Side-chain edits in a minibinder against an SgcJ/EcaC family oxidoreductase

The target is an SgcJ/EcaC family oxidoreductase from Streptomyces.

Target sequence: MSQQHPERAVALDVSERDRLAVAELPKKVMTAWAEHDADAFARLFTEAGTMILPGVFLKGRDAVRSFLAEAFEGPYRGTRVVGSPIDMRFSTSVSGLLVTRGGILAPGETEPARERAVHATWVVVRPGTEWQLASYQNSPRHAA

Starting binder, 79 residues: PASELLRALRRMYRRVRAPGERADARELEALIAFLERLAERLAARAGDDEDDNERSLINPYLQTFKQFLRSWEERRRRR

Here is the predicted structure of the unmutated complex.
Amino acid sequence: MSQQHPERAVALDVSERDRLAVAELPKKVMTAWAEHDADAFARLFTEAGTMILPGVFLKGRDAVRSFLAEAFEGPYRGTRVVGSPIDMRFSTSVSGLLVTRGGILAPGETEPARERAVHATWVVVRPGTEWQLASYQNSPRHAA
Amino acid sequence: PASELLRALRRMYRRVRAPGERADARELEALIAFLERLAERLAARAGDDEDDNERSLINPYLQTFKQFLRSWEERRRRR
């Protein structure tokens, strides 16, 4: 006889506070990027967190910081990023996935050009009191 | 070393983006070819985190330089 609690076992919900905190991560990313603050951006990741972009693989918070510090002096200078949540699911009370649609905005743009439009998956965890990125990965929204 | 390469990439980036200043197309093509060869060498050393980080650092510059060269060629043809 199956349990009368499959919905209870699957309904390992996080609090509304946790859902709001995860939903705030894209805003924190957008703010840190707009300020070109590589340290603030990197602190959103766990110490061992990874960031994956086309042609880019960064392992660890220090690698993320160094990459953005360099890119903000060059190709990312003057850009902003946007990301809108389109899916959010939690597998435990302290882990989940956030999916966003967005991309990089050149100066003056209000939405990303076709070649800079992406979908992104955010692997989020709460090892202490703060939700952080265990991994970020994006993929072009349009085929090459 | 890596720090000298990044400084050179940053200087070239500023030149290609500066109003009224022109990058030498041959110089840019040579730099692109150099960066592509470097990226291939770094990729061939699988499992080395330092090489992966260095390859990641140069990739945005490489893509930007390629896009600038294509855009410059297109504008010239449309004159």

All structures here are predicted, and every binding outcome is computed from them rather than measured.

The first variant changes arginine 10 to threonine and aspartate 52 to lysine. Its predicted association with the target is strongly disfavored relative to the parent, the best design so far, here the starting binder. In the parent, Arg10 of the binder's first helix forms a salt bridge with target Glu70 and lies against target Glu73, while Asp52 of the third helix grazes target Phe57. The variant cannot be placed reliably on the target. Loss of the salt bridge is a plausible cause, but the two edits are not separated.

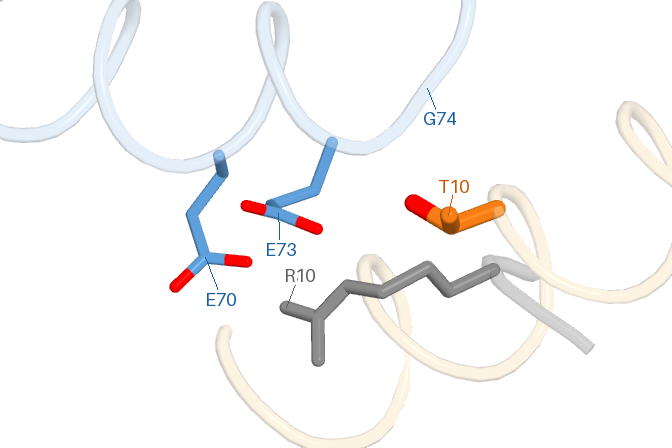
Arginine 10 to threonine near target Glu70, Glu73 and Gly74, with the old side chain in gray, the new one in orange and target residues in blue. Here and below, any dashes link polar atoms that lie close in one sampled model; the text follows the consensus of the predictions, so the two can differ.

Changing arginine 14 to histidine raises predicted affinity. Binder Arg14, in the first helix, forms a salt bridge with target Glu73 but also sits near the positive charge of target Arg77. His14 only brushes Glu73 in this model. Relief of repulsion by a shorter, mostly neutral side chain may outweigh the lost bridge. This variant becomes the parent.

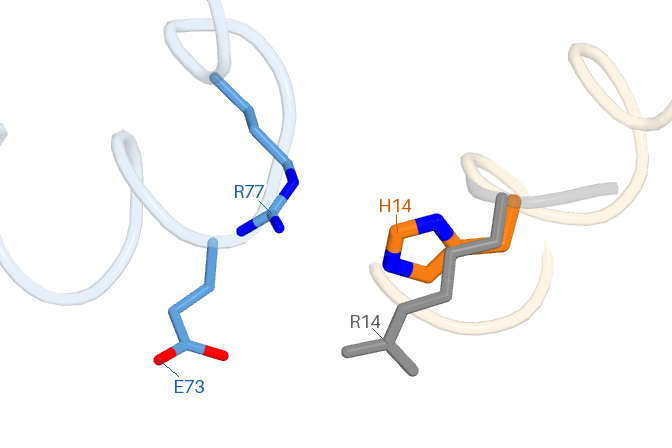
Arginine 14 to histidine, with target Glu73 and Arg77.

Once aspartate 52 is changed to glutamine and proline 60 to leucine, the modelled interaction is greatly strengthened. Gln52 rests against target Phe57, as Asp52 does in the parent. In the third helix, Pro60 meets target Phe67 and Pro75, and Leu60 extends that reach to Ala71 and Tyr76. Binder Asn59 and Gln63 gain hydrogen bonds to the target backbone at Gly55 and Pro54, respectively, and binder Thr64 meets Pro75, although binder Tyr61 leaves target Gly74. Fuller occupation of a hydrophobic pocket is a likely explanation, but neither edit is tested alone. Both are carried forward.

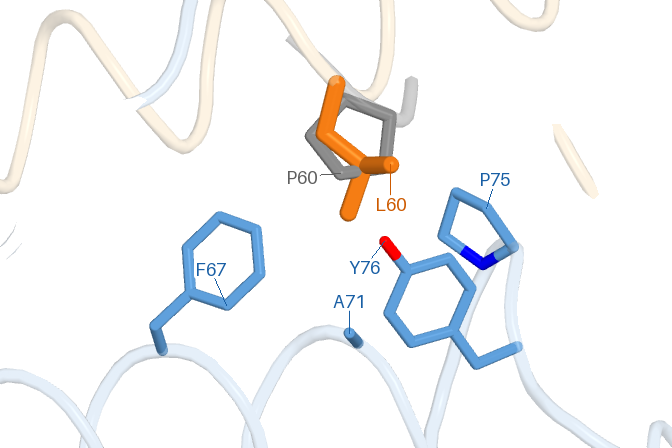
Proline 60 to leucine, with target Phe67, Ala71, Pro75 and Tyr76.

With tyrosine 13 changed to histidine and tyrosine 61 to arginine, predicted binding suffers severely. The parent's tyrosines, one from each contacting helix, lie against the target's Gly74–Pro75 loop, and Tyr61 also hydrogen bonds to target Glu70. His13 merely skims Glu70, while Arg61 forms a salt bridge with it but leaves Pro75. The binder shifts, gaining a bridge from its Arg17 to target Glu73 and losing other contacts, including a hydrogen bond that its His14 makes to the Glu73 backbone in the current parent. New charge pairs apparently cannot replace aromatic cover of the loop. The parent is retained.

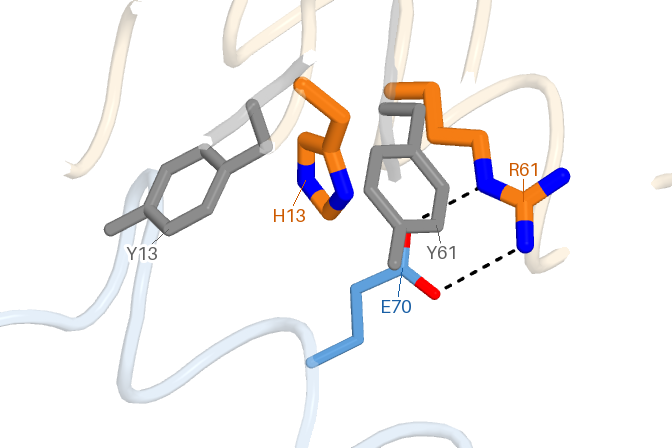
Tyrosine 61 to arginine and tyrosine 13 to histidine near target Glu70, with the old binder laid onto the new pose.

Following the edit of arginine 10 to isoleucine, computed binding is reduced. Ile10 has only marginal contact with target Glu70 and Glu73 and cannot form the salt bridge. Binder Tyr61 also loses its hydrogen bond and packing with Glu70. This single edit suggests that Arg10 both complements the acidic surface and supports a neighboring contact. It is not kept.

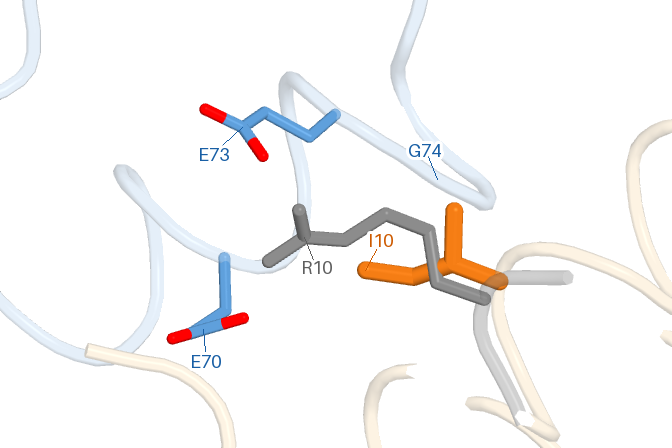
Arginine 10 to isoleucine, with target Glu70, Glu73 and Gly74.

After asparagine 59 is changed to serine and leucine 60 to alanine, predicted binding is much worse than that of the parent. Ser59 preserves the packing and backbone hydrogen bond at target Gly55. Ala60, however, reaches only target Phe67, giving up Ala71, Pro75 and Tyr76. New contacts from binder Gln67 to target Glu115 and Arg116 do not compensate. An underfilled pocket is the likelier cause, though the serine may contribute, and the parent stands.

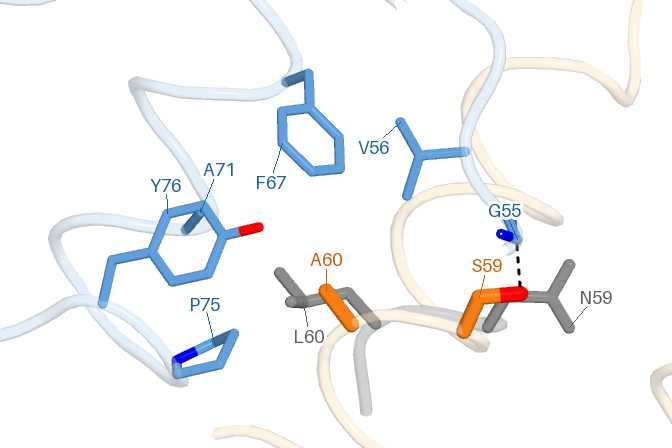
Leucine 60 to alanine and asparagine 59 to serine, with target Gly55, Phe67, Ala71, Pro75 and Tyr76.

For the binder carrying leucine 60 to tyrosine and glutamine 63 to tyrosine, predicted association is strongly disfavored. The edits replace the pocket-filling leucine and the glutamine that hydrogen bonds to the backbone of target Pro54. No dependable binding arrangement emerges, so the new contacts cannot be read. A rigid ring with a polar tip may fit poorly where leucine sits, but either tyrosine could be responsible. Neither is adopted.

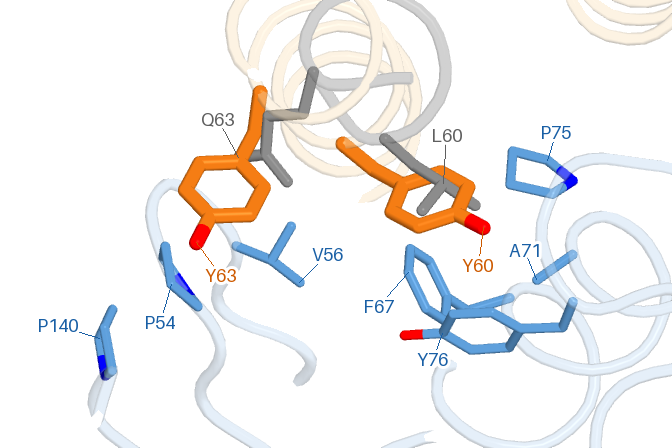
Leucine 60 to tyrosine and glutamine 63 to tyrosine, with target Pro54, Val56, Phe67, Ala71, Pro75 and Tyr76.

Changing serine 56 to asparagine and leucine 57 to alanine lowers predicted affinity. Binder Ser56, in the third helix, sits against target Val56 and Phe67 and hydrogen bonds to the backbone of target Phe57. Asn56 keeps these contacts and adds target Leu58. Binder Leu57 lies across target Phe67 and Glu70, whereas Ala57 has no lasting contact. The lost nonpolar surface may matter, but its cost cannot be separated from that of the asparagine. The parent is unchanged.

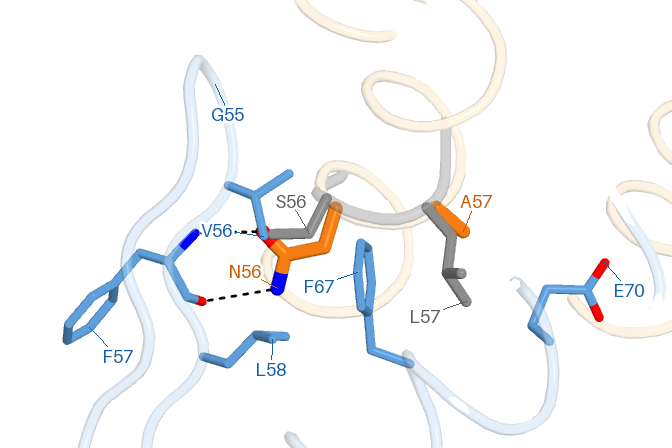
Serine 56 to asparagine and leucine 57 to alanine, with target Val56, Phe57, Leu58, Phe67 and Glu70.

Once leucine 6 is changed to valine and threonine 64 to aspartate, the modelled interaction is strengthened. In the first helix, Val6 sits against target Glu70, which the parent's Leu6 only grazes. Asp64 meets target Pro75 just as Thr64 does. Binder Tyr13 regains a hydrogen bond to the backbone of target Gly74, and binder Tyr61 again contacts that glycine. The binder may be seated more closely on the loop, though neither edit can be credited alone. This variant is the new parent.

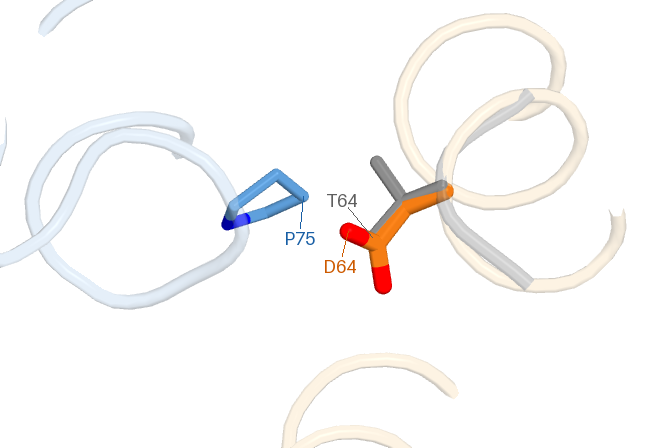
Threonine 64 to aspartate, with target Pro75.

With glutamate 54 changed to aspartate and serine 56 to asparagine, predicted binding suffers. Neither acid at binder position 54 has persistent contact with the target, and Asn56 again adds target Leu58. Elsewhere, binder His14 and Gln63 lose their hydrogen bonds to the target backbone, and binder Gln52 leaves target Phe57. These scattered losses suggest a subtly disturbed fit, and the edits are dropped.

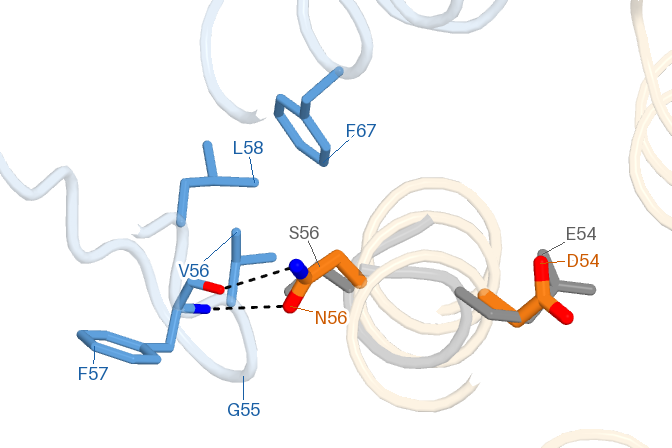
Serine 56 to asparagine and glutamate 54 to aspartate, with target Val56, Phe57, Leu58 and Phe67.

Following the edit of serine 56 to asparagine alone, computed binding is reduced. Asn56 retains the hydrogen bond to the target Phe57 backbone and the contacts with Val56 and Phe67, and it also reaches Leu58, so the contacts do not explain the result. A larger polar group may be costly to bury among these hydrophobic target residues. Serine stays.

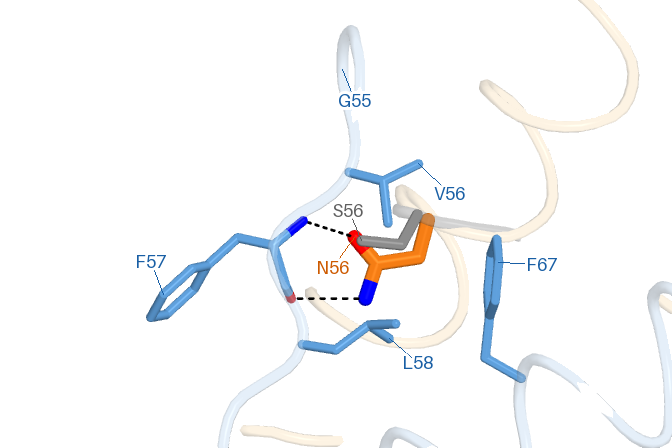
Serine 56 to asparagine, with target Gly55, Val56, Phe57, Leu58 and Phe67.

After serine 56 is changed to asparagine and glutamine 67 to methionine, predicted binding is worse than that of the parent. Binder Gln67 hardly reaches target Glu115, while Met67 rests against both Glu115 and Arg116. Asn56 behaves as before, and binder Gln63 loses its hydrogen bond to target Pro54. The added methionine contacts do not overcome the cost seen with asparagine alone, and neither edit is kept.

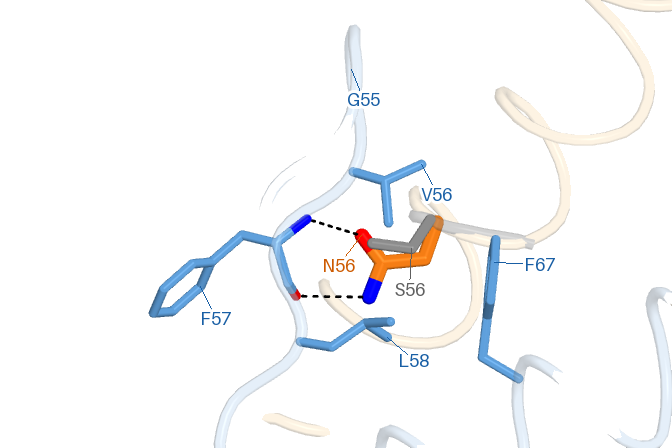
Serine 56 to asparagine, with target Val56, Phe57, Leu58 and Phe67.

For the binder carrying serine 56 to asparagine and serine 71 to leucine, predicted association is disfavored. Binder position 71, farther along the third helix, makes no consistent target contact as either residue. Asn56 repeats its earlier contacts and is probably enough to account for the decline. The parent is retained.

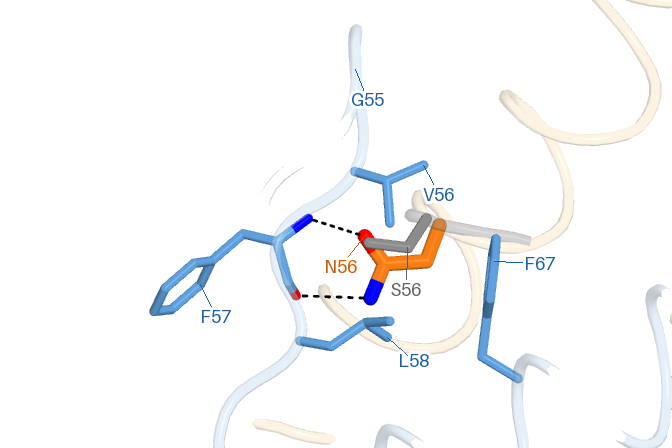
Serine 56 to asparagine beside target Gly55, Val56, Phe57, Leu58 and Phe67.

Changing histidine 14 to asparagine and serine 56 to alanine lowers predicted affinity. The parent's His14 hydrogen bonds to the backbone of target Glu73 and lies against target Arg77, but Asn14 keeps only a faint contact with Arg77. Ala56 still meets target Val56 and Phe67, yet has no hydroxyl and loses the bond to target Phe57. Each edit removes a hydrogen bond, so either could explain the loss. Both are set aside.

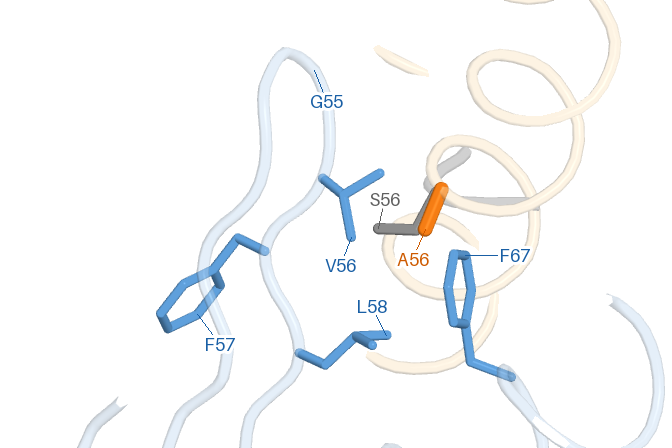
Serine 56 to alanine, with target Val56, Phe57 and Phe67.

Once histidine 14 is changed to tyrosine and glutamine 63 to phenylalanine, the modelled interaction is preserved at about the parent's level. Tyr14 keeps the contacts of histidine and adds a hydrogen bond to target Arg77. Phe63 gives up the bond to target Pro54 without finding a stable replacement, and binder Tyr61 slips from target Gly74. A gain and a loss may cancel, or both edits may matter little. The parent remains in place.

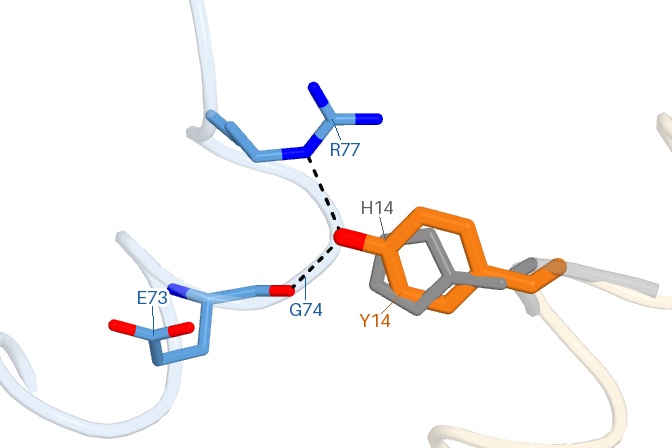
Histidine 14 to tyrosine, with target Glu73, Gly74 and Arg77.

With arginine 10 changed to glutamate and glutamine 67 to methionine, predicted binding suffers severely. Binder Glu10 puts a negative charge beside target Glu70, where arginine forms a salt bridge. Binder Tyr13 loses its hydrogen bond to target Gly74, and binder Tyr61 its packing with Glu70. Met67 again meets target Glu115 and Arg116. Charge repulsion is the probable cause, consistent with the cost of removing Arg10 alone. The variant is not adopted.

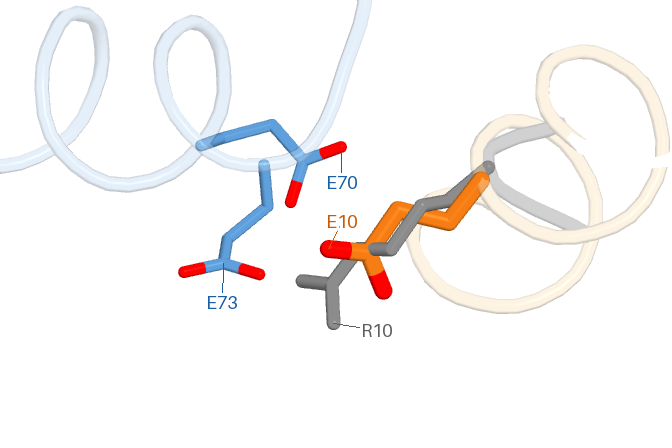
Arginine 10 to glutamate, with target Glu70 and Glu73.

Following the edit of glutamate 54 to aspartate alone, computed binding is reduced. Neither side chain engages the target consistently, so the contacts offer no explanation. Aspartate generally supports helices less well than glutamate, and an indirect effect on the binder's third helix is possible. Glutamate is retained.

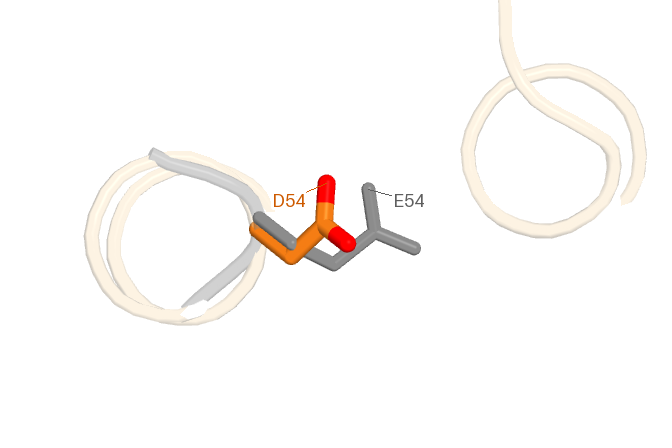
Glutamate 54 to aspartate, with no target residue near enough to be drawn.

After arginine 10 is changed to tyrosine and tyrosine 13 to valine, predicted binding is much worse than that of the parent. Tyr10 touches target Gly74 in place of Glu70 and Glu73. Val13 loses tyrosine's hydrogen bond and its contacts with target Gly74 and Pro75. Binder His14 also loses its bond to Glu73, and binder Tyr61 leaves Gly74. The first helix appears to lose much of its hold, with the share of each edit unresolved. The parent stands.

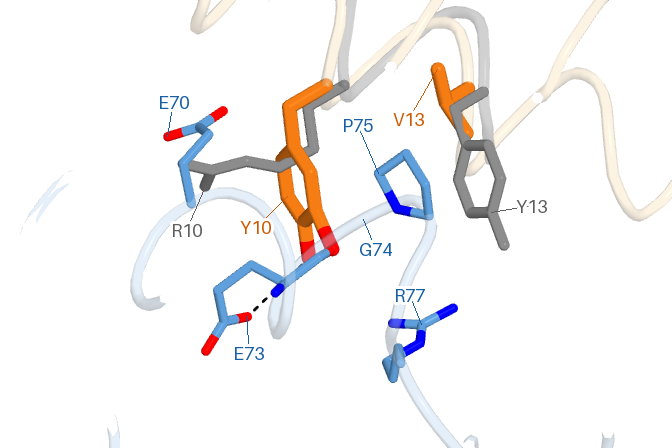
Arginine 10 to tyrosine and tyrosine 13 to valine, with target Glu70, Glu73, Gly74, Pro75 and Arg77.

The best design overall carries leucine 6 to valine, arginine 14 to histidine, aspartate 52 to glutamine, proline 60 to leucine and threonine 64 to aspartate. Its interface is modelled with confidence, and it is predicted to bind far better than the starting binder.

Final binder: PASELVRALRRMYHRVRAPGERADARELEALIAFLERLAERLAARAGDDEDQNERSLINLYLQDFKQFLRSWEERRRRR

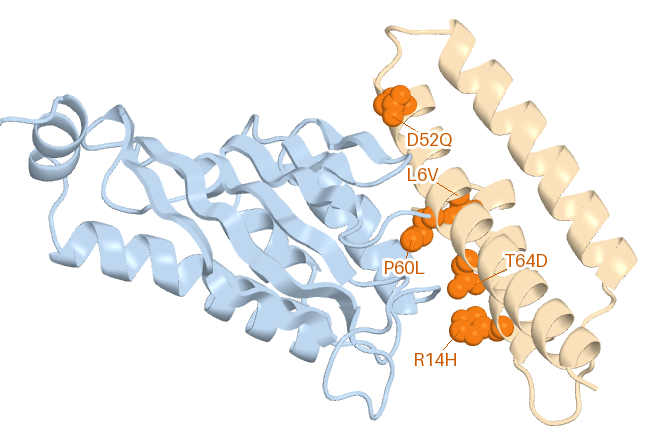
The final complex, with the target in pale blue, the binder in pale orange and side chains that differ from the start as orange spheres.

Against this target, the predictions favor leucine at binder position 60, in the pocket formed by target Phe67, Ala71, Pro75 and Tyr76, with Leu57 alongside and Tyr13 and Tyr61 covering the target's Gly74–Pro75 loop. Variants that shrink or enlarge residue 60, or replace either tyrosine, fare much worse, although all carry a second edit. The predictions also favor arginine at binder position 10, opposite target Glu70, and a largely uncharged ring that can hydrogen bond at position 14, near target Arg77: histidine, or possibly tyrosine. Binder position 56 suits a small serine that bonds to the target backbone, while Asn59 and Gln63 add further backbone bonds whose individual value is unresolved. Val6, Gln52 and Asp64 complete the binder's contact surface, each introduced only as part of a pair. The models argue against a neutral or acidic residue at binder position 10, arginine at 14, asparagine at 56 despite its extra contact, and aspartate at 54 despite its lying outside the interface.